The target is a bacterial MaoC-like domain-containing protein. The site in question is built mostly from loops, with short helical stretches and the edge of a strand, and it offers a mix of aromatic side chains and exposed backbone groups.

Target sequence: MKVIKSVDDALATIGEELGVSRWVDIDQSRIDSFADVTMDHQWIHVDVEKAKAESPYGATIAHGFLTLSLIPGVSKDNYRVENAKMGINYGLNKVRFLSAVTAGSRIRVRSELADATKVADDTVNLTVRHTVEIDGVDKPAAVAELIARFIW

The starting binder was a helical miniprotein of 79 residues: SNFLDRLIKAIEAYEELDFESEEAMVDIYAKMIDLIDEYERRKAKGEVSEDEAEAIKKVRELREKLLEIIKQIMRENAQ

This is the structural model for those sequences.
Amino acid sequence: MKVIKSVDDALATIGEELGVSRWVDIDQSRIDSFADVTMDHQWIHVDVEKAKAESPYGATIAHGFLTLSLIPGVSKDNYRVENAKMGINYGLNKVRFLSAVTAGSRIRVRSELADATKVADDTVNLTVRHTVEIDGVDKPAAVAELIARFIW
Amino acid sequence: SNFLDRLIKAIEAYEELDFESEEAMVDIYAKMIDLIDEYERRKAKGEVSEDEAEAIKKVRELREKLLEIIKQIMRENAQ
């Protein structure tokens, strides 16, 4: 876990790996819950029997957006910003969905500080590049750049 | 027809596909399966045109090609 203490510390941290999360199980119930809340019940995510027969993976797969949506929570302990008065989910730069996550797989998030931009003396934008890794698979599930703004 | 348009758009989506995106390939594959299933339902009711019958032949062909591409990627990634 990296601890970022100031705007200057953030600038000095550009290019460093911030941390790697624990493994998280991606089971069918999690996928089904995400399908319900996002109203996306495409058969390849939720129809276990059809996926067994017709999916290229022989199984259901997580939505790409489920993988993306897990990043903030799963990466929570990868880094911390000390003594900030406020942290803001400011947006994203780019997201790539690279490999399917089959039901029953485990994922983890590896976080790197890709960039930091001083907005004011007390304010920094962090561009954090998150790589979602799949247990037993070389190619990542996704890569996403999240922008977090911190105010001291 | 709305259905013929959807068959043609699936073919065009394959032709414009960036094969670096597994997500896109899988999305198109799943949609092609849906179109094939719908075609069979319409055919059972006698509600398919000759143009739709011709377009579905191409959709089936491209679905098979996508299946093989995705399977090859899986074999390569399993190392």

All the structures and effects described here came from computational prediction, and none was confirmed by experiment.

In the starting model, the binder's second helix made most of the contacts. Its Tyr29, Ala30, Ile33 and Asp34 gathered around the target's Trp43, its Glu22 hydrogen-bonded to the target's Tyr57, and its Glu23 lay against the target's Phe97. From the third helix, Leu67, Ile70 and Met74 covered the target's Pro56, with the latter two also reaching Tyr57.

The first step was E22Q + I28V + I33V, and it seemed to hurt predicted binding. As glutamine, binder residue 22 gave up its hydrogen bond to the target's Tyr57, made a backbone hydrogen bond with Phe97 and lay along Leu98 to Ala100. The binder's Val33 still touched Trp43, and its position 28 had no lasting target contact in either form. The lost bond to Tyr57 was a reasonable suspect, though this step could not separate the substitutions. The starting design was retained.

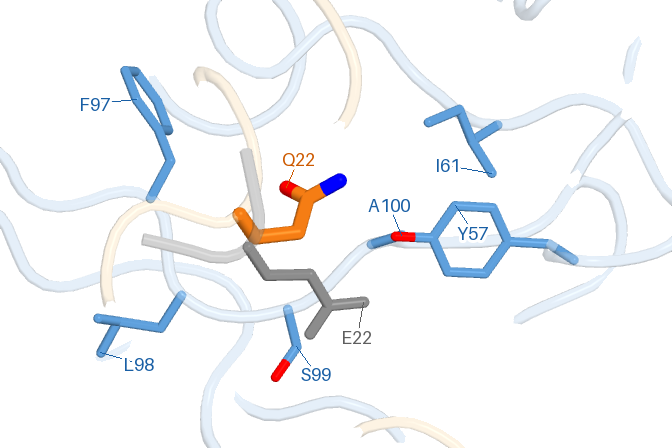
E22Q near the target's Tyr57 and Phe97 to Ala100, with the old side chain in gray, the new one in orange and target residues in blue. Dashes in these pictures mark polar contacts in a single prediction; some don't hold up in repeat predictions, and the text doesn't count them.

Next came I33V + M74R, probably a better binder according to the model. The smaller Val33 kept the contact with the target's Trp43. Met74 had rested on the target's Pro56 and Tyr57, whereas Arg74 rested on Tyr57 only, and the binder's Asn77 gained a backbone hydrogen bond with the target's Asp138. Arginine can lay its long stem against an aromatic ring while keeping a polar tip available, which may have suited this spot. The credit belonged to the pair, and both went into the best design so far.

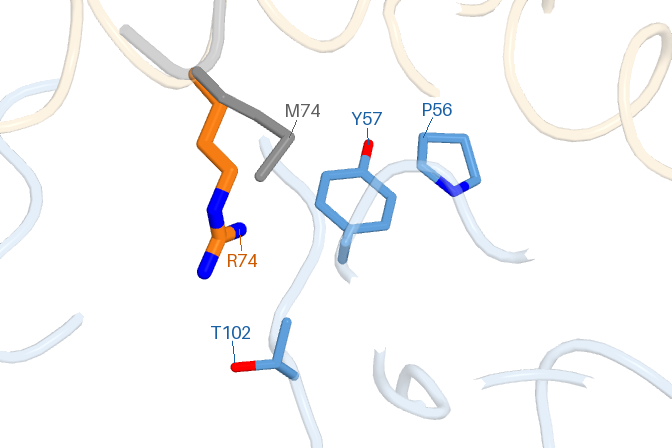
M74R beside the target's Pro56, Tyr57 and Thr102.

For E20L + E22D + R74N, the computed verdict was detrimental. Aspartate kept the charge at binder position 22 but is a carbon shorter, and it traded hydrogen bonds to the target's Tyr57 and the Ala100 backbone for a salt bridge with Lys139 and a contact with Leu98. The binder's Asn74 stayed against Tyr57 and bonded to the Pro56 backbone, while position 20 remained essentially out of contact. The new polar interactions apparently did not repay what was lost, and the variant was dropped.

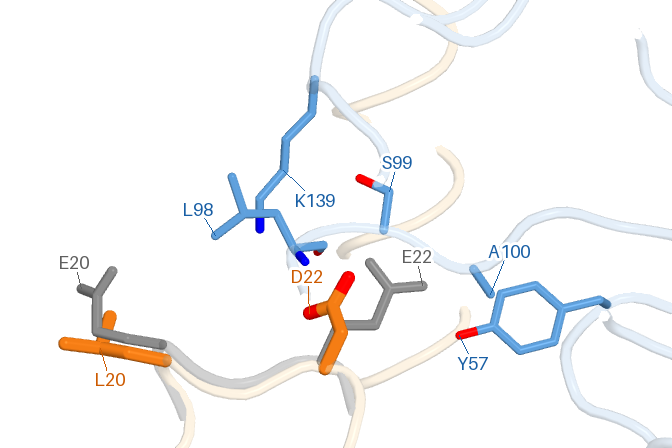
E22D and E20L, drawn with the target's Tyr57, Leu98, Ser99, Ala100 and Lys139.

E23S + K31L + K71V was predicted to make the design bind no differently. Serine at binder position 23 touched the target's Phe97 as glutamate had, suggesting that the carboxylate had contributed little. The binder's Lys31 had only grazed Gln42 and Leu31 made no lasting contact, while position 71 skimmed Pro56 either way. A new hydrogen bond from the binder's Asp34 to the target's Gln42 brought no evident benefit, and none of these substitutions was kept.

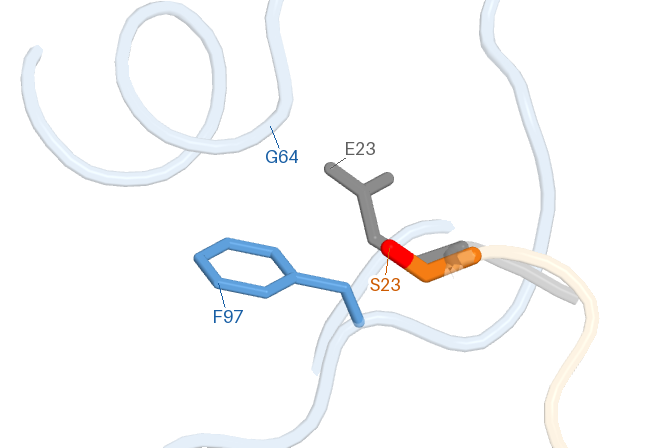
E23S next to the target's Gly64 and Phe97.

With Y29Q + R63E + N77Q, the model estimated that binding was greatly diminished, and it could no longer place the binder reliably. The binder's Tyr29 had packed against the target's Trp43 and Pro56 and bonded to the backbone of Glu54, and glutamine lacks the broad ring for that job. R63E put a negative charge near the target's acidic Glu54, and N77Q altered a residue that met Asp138 and Lys139. Any of these could have contributed, and all were discarded.

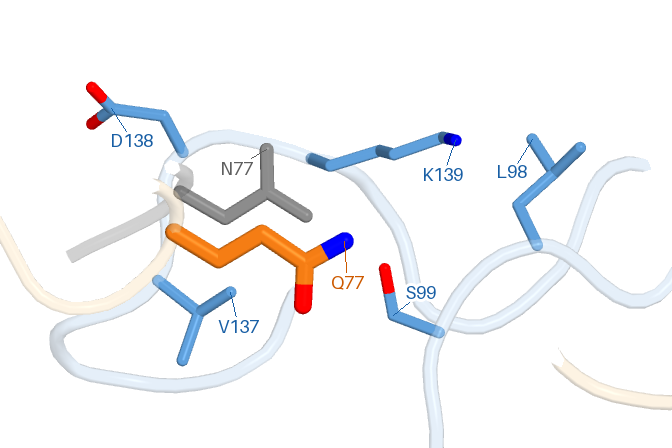
N77Q, with the variant laid onto the earlier design's pose, near the target's Leu98, Ser99 and Val137 to Lys139.

E22Q was then tried alone, and it seemed to hurt predicted binding badly. The binder's Glu22 had hydrogen-bonded to the target's Tyr57 and the Ala100 backbone. Gln22 did neither, although it made a backbone bond with Phe97 and the binder's Val26 gained contacts with Ile44 and Ile61. The two side chains are nearly the same size, so the likely difference was the charged carboxylate, a stronger hydrogen-bond acceptor than an amide. Glutamate stayed.

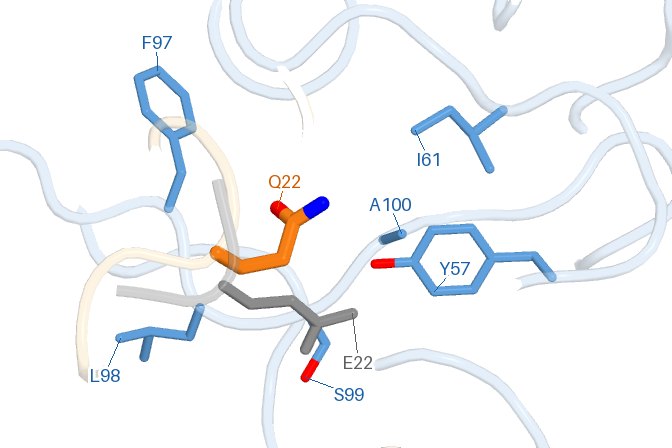
E22Q among the target's Tyr57, Ile61 and Phe97 to Ala100.

The following step, E23Y, gave what was probably a far better binder in the model. Glutamate had touched only the target's Phe97, but the tyrosine also packed against Ile61, His63, Gly64 and Ala100 and hydrogen-bonded to the Gly64 backbone. The binder's main chain also engaged the target's, with Ser21 bonding to the backbone of Phe97 and residues 22 and 23 to that of Leu98. A large ring with a polar tip appeared to fill room that glutamate and serine had left unused. This variant became the best design so far.

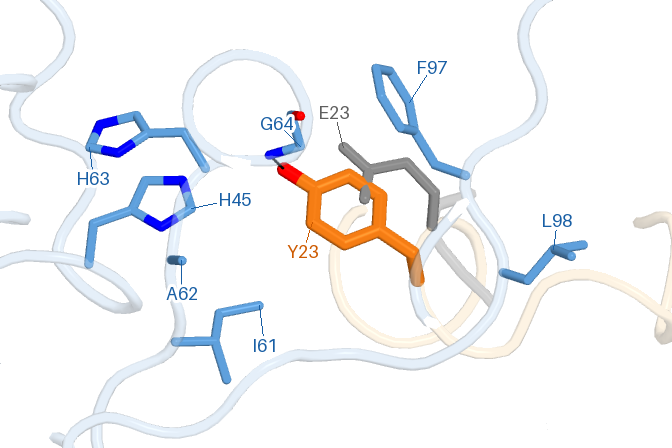
E23Y with the target's His45, Ile61 to Gly64, Phe97 and Leu98.

The computed verdict on E22Q + V33A + R74K was strongly detrimental, and no dependable binding pose emerged. The combination removed the carboxylate that bonded to the target's Tyr57 and trimmed the binder's side chain against Trp43 to a methyl group. It also replaced Arg74, which by then touched the target's Tyr57 and Val137 and bonded to the Ala100 backbone. Since E22Q had been costly alone, little could be concluded about the other two, and the variant was set aside.

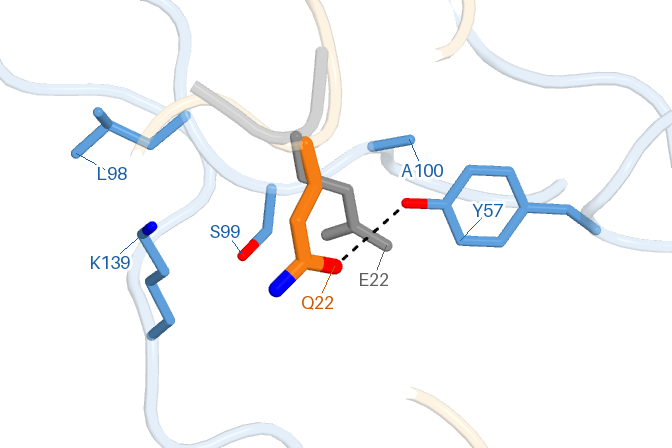
E22Q shown with the target's Tyr57, Leu98 to Ala100 and Lys139.

L7M + E22Q was predicted to make the design bind much worse. Binder position 7, in the first helix, had no lasting target contact before or after. Gln22 kept the backbone bond with the target's Leu98 but let go of Tyr57. Farther away, the binder's Arg74 lost Ala100 and Val137, and its Asn77 lost the bond with Asp138. This suggested that Glu22 also helped keep the third helix seated, and neither substitution was adopted.

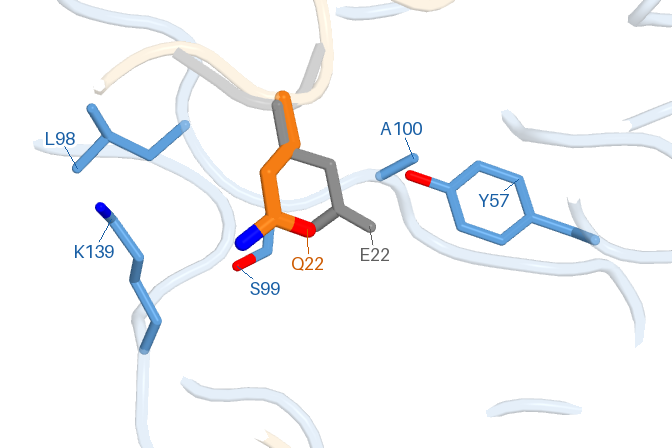
E22Q and the nearby target residues Tyr57, Leu98, Ser99, Ala100 and Lys139.

The model estimated that E20S + A78S left binding essentially unchanged. Both positions lay in binder loops at the rim of the interface, with residue 20 just brushing the target's Leu98 and residue 78 just brushing Gly136, before and after. The binder's Gln79 lost a contact with Val137 at no apparent cost. The best design so far stayed as it was.

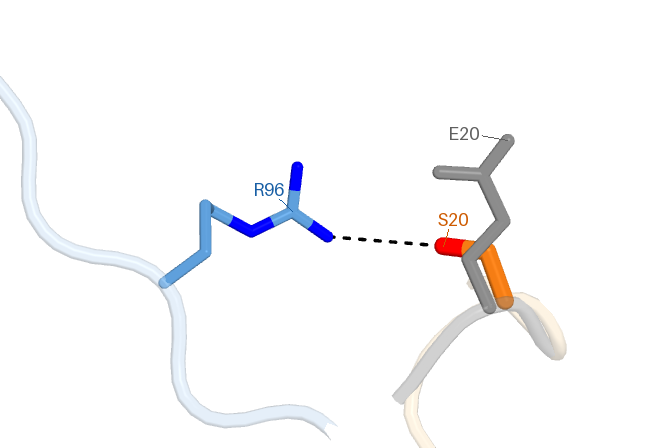
E20S near the target's Arg96.

E22P + Y29D + I70A seemed to hurt predicted binding severely, leaving the binder without a trustworthy pose. Proline cannot make Glu22's side-chain bond to the target's Tyr57, and it has no backbone NH to donate. Y29D swapped a ring lying against the target's Trp43, Glu54 and Pro56 for a short acid near another acid, and I70A removed most of a side chain covering Pro56 and Tyr57. With so much disturbed at once, the blame could not be assigned, and nothing was carried forward.

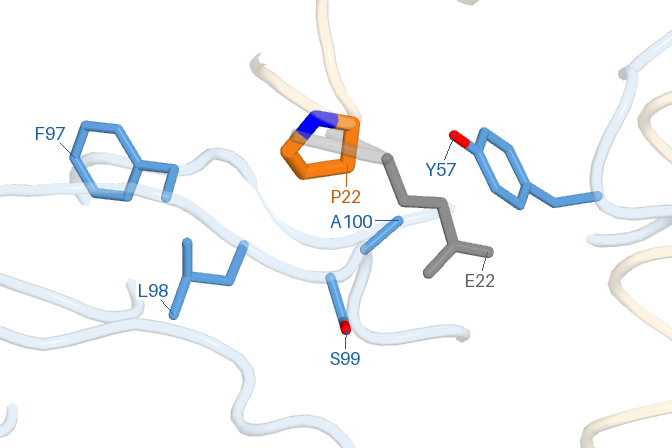
E22P alongside the target's Tyr57 and Phe97 to Ala100.

V26A + D27M + D34S was probably a better binder, going by the prediction. The binder's Val26 had touched the target's Ile44, Tyr57 and Ile61, and alanine kept only Tyr57. Met27, however, packed against Ile44 and His45, where aspartate had made no lasting contact. Ser34 preserved the hydrogen bond to Trp43 while giving up the one to Gln42, and the binder's Tyr29 and Arg74 came off Trp43 and Val137, respectively. A flexible, nonpolar methionine plausibly suited Ile44, perhaps helped by the room alanine left. None of the three was tested alone, and together they formed the new best design so far.

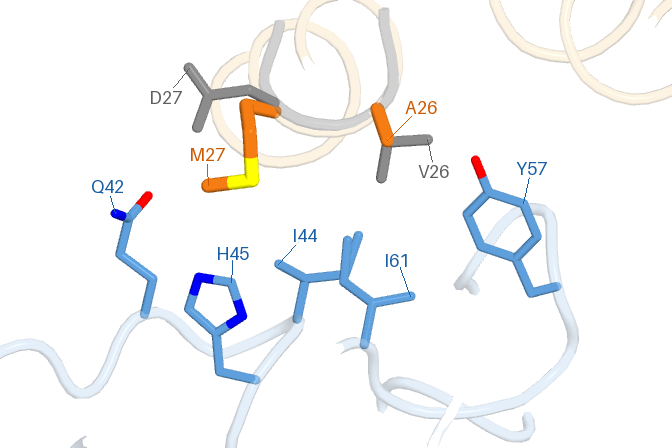
V26A and D27M facing the target's Gln42, Ile44, His45, Tyr57 and Ile61.

On this background, E22Q by itself received a computed verdict of strongly detrimental. The binder's Gln22 held only the backbone bond with the target's Leu98, losing both Tyr57 and Ser99. At the binder's C-terminus, Asn77 and Gln79 lost their backbone bonds with the target's Asp138 and Gly136. The improvements elsewhere had evidently not made the carboxylate dispensable, so it was retained.

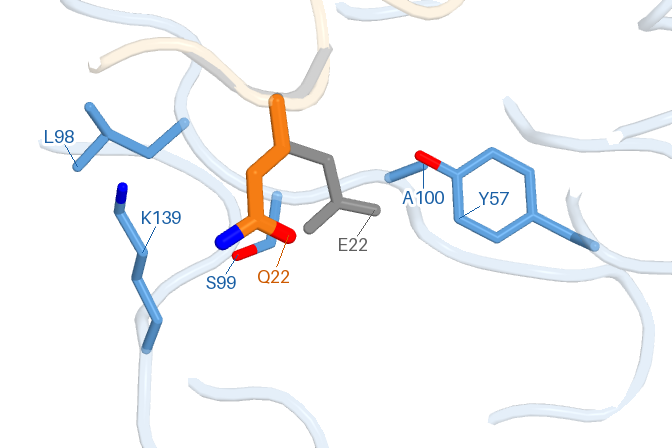
E22Q in relation to the target's Tyr57, Leu98 to Ala100 and Lys139.

Y23N + V33R + R74K was expected to make the design bind far worse. The binder's Asn23 kept the target's Phe97 and the Leu98 backbone bond but no longer reached Ile61, His63 or Gly64. Arg33 stayed on Trp43 and added a salt bridge with Glu54, while Lys74 left Tyr57 and Ala100 for the Pro56 backbone. The binder's Met27 also shifted from Ile44 to Ile61, and the C-terminal backbone bonds to Asp138 and Gly136 disappeared. Losing the ring was a likely contributor, given the earlier effect of E23Y, and the variant was rejected.

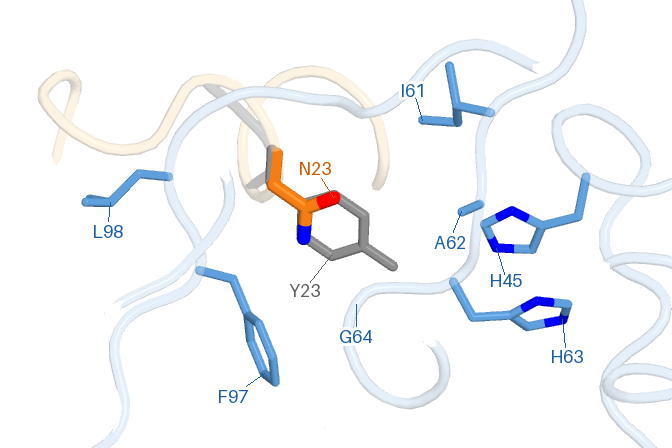
Y23N beside the target's His45, Ile61 to Gly64, Phe97 and Leu98.

For Q79Y, the model estimated no real change in binding. The binder's terminal residue lay along the target's Gly136, Val137 and Asp138 in both forms and kept its backbone bond with Gly136. Tyrosine exchanged glutamine's hydrogen bonds to Val137 and Asp138 for another to Gly136, so side-chain identity seemed to matter little here. Glutamine was left in place.

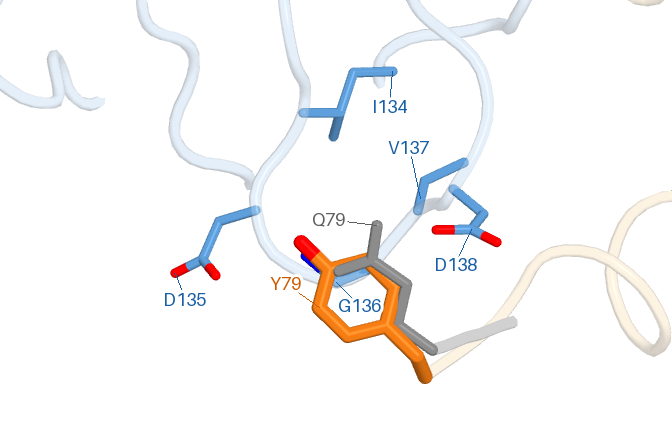
Q79Y along the target's Ile134 to Asp138.

Y23F + M27E + R74K seemed to hurt predicted binding a great deal. The binder's Phe23 occupied much the same space as tyrosine but, lacking the hydroxyl, made no bond to the target's Gly64. Glu27 only grazed Gln42 and His45, giving up methionine's packing on Ile44. Lys74 again moved from Tyr57 and Ala100 to the Pro56 backbone, and the same C-terminal backbone bonds were lost. An aromatic ring at position 23 was not enough to offset these changes, although the hydroxyl's own share remained unknown. The variant was not kept.

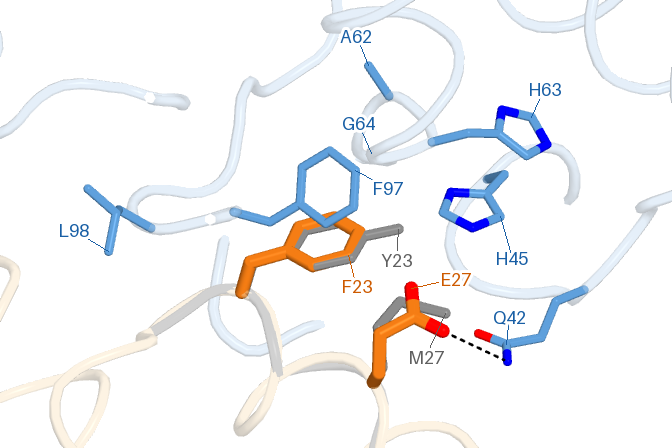
Y23F and M27E with the target's Gln42, His45, Ala62 to Gly64, Phe97 and Leu98.

The best design overall carried E23Y + V26A + D27M + I33V + D34S + M74R. It had a confidently modelled interface and was predicted to bind far better than the starting design.

Final sequence: SNFLDRLIKAIEAYEELDFESEYAMAMIYAKMVSLIDEYERRKAKGEVSEDEAEAIKKVRELREKLLEIIKQIRRENAQ

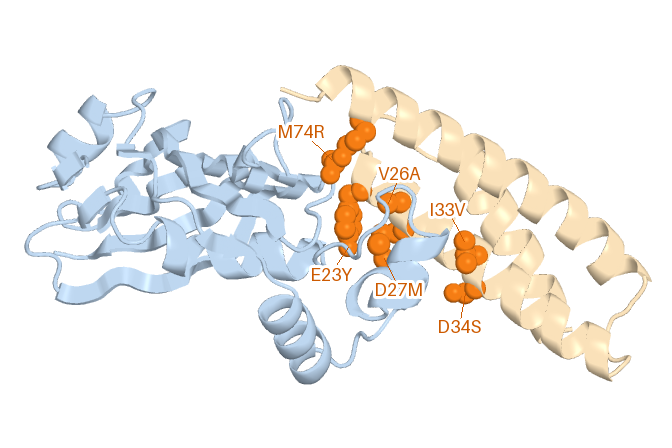
The whole final complex, with the target in pale blue, the binder in pale orange and the side chains that differ from the start as orange spheres.

For this target, the predictions most clearly favored two neighboring binder residues. One was glutamate at 22, bonded to the target's Tyr57, and the other was tyrosine at 23, packed among Ile61, His63 and Phe97 and bonded to the Gly64 backbone. On evidence from combined substitutions only, they also favored a nonpolar methionine at 27 against Ile44 and His45 with alanine at 26, a modest hydrophobic residue at 33 and a small hydrogen-bonding one at 34 beside Trp43, and arginine at 74 between Tyr57 and Ala100. The binder's Tyr29 and Ile70 covered the target's Pro56 and looked worth preserving, while its positions 20, 31, 71, 78 and 79 tolerated the changes in the neutral steps.

The predictions argued most firmly against neutralizing Glu22, and every replacement tried there fared worse. Combinations that shrank Tyr23 or Tyr29, put an acid back at 27 or placed lysine at 74 also did poorly, and new salt bridges did not rescue variants that had lost the Tyr57 hydrogen bond or the packing around Tyr23.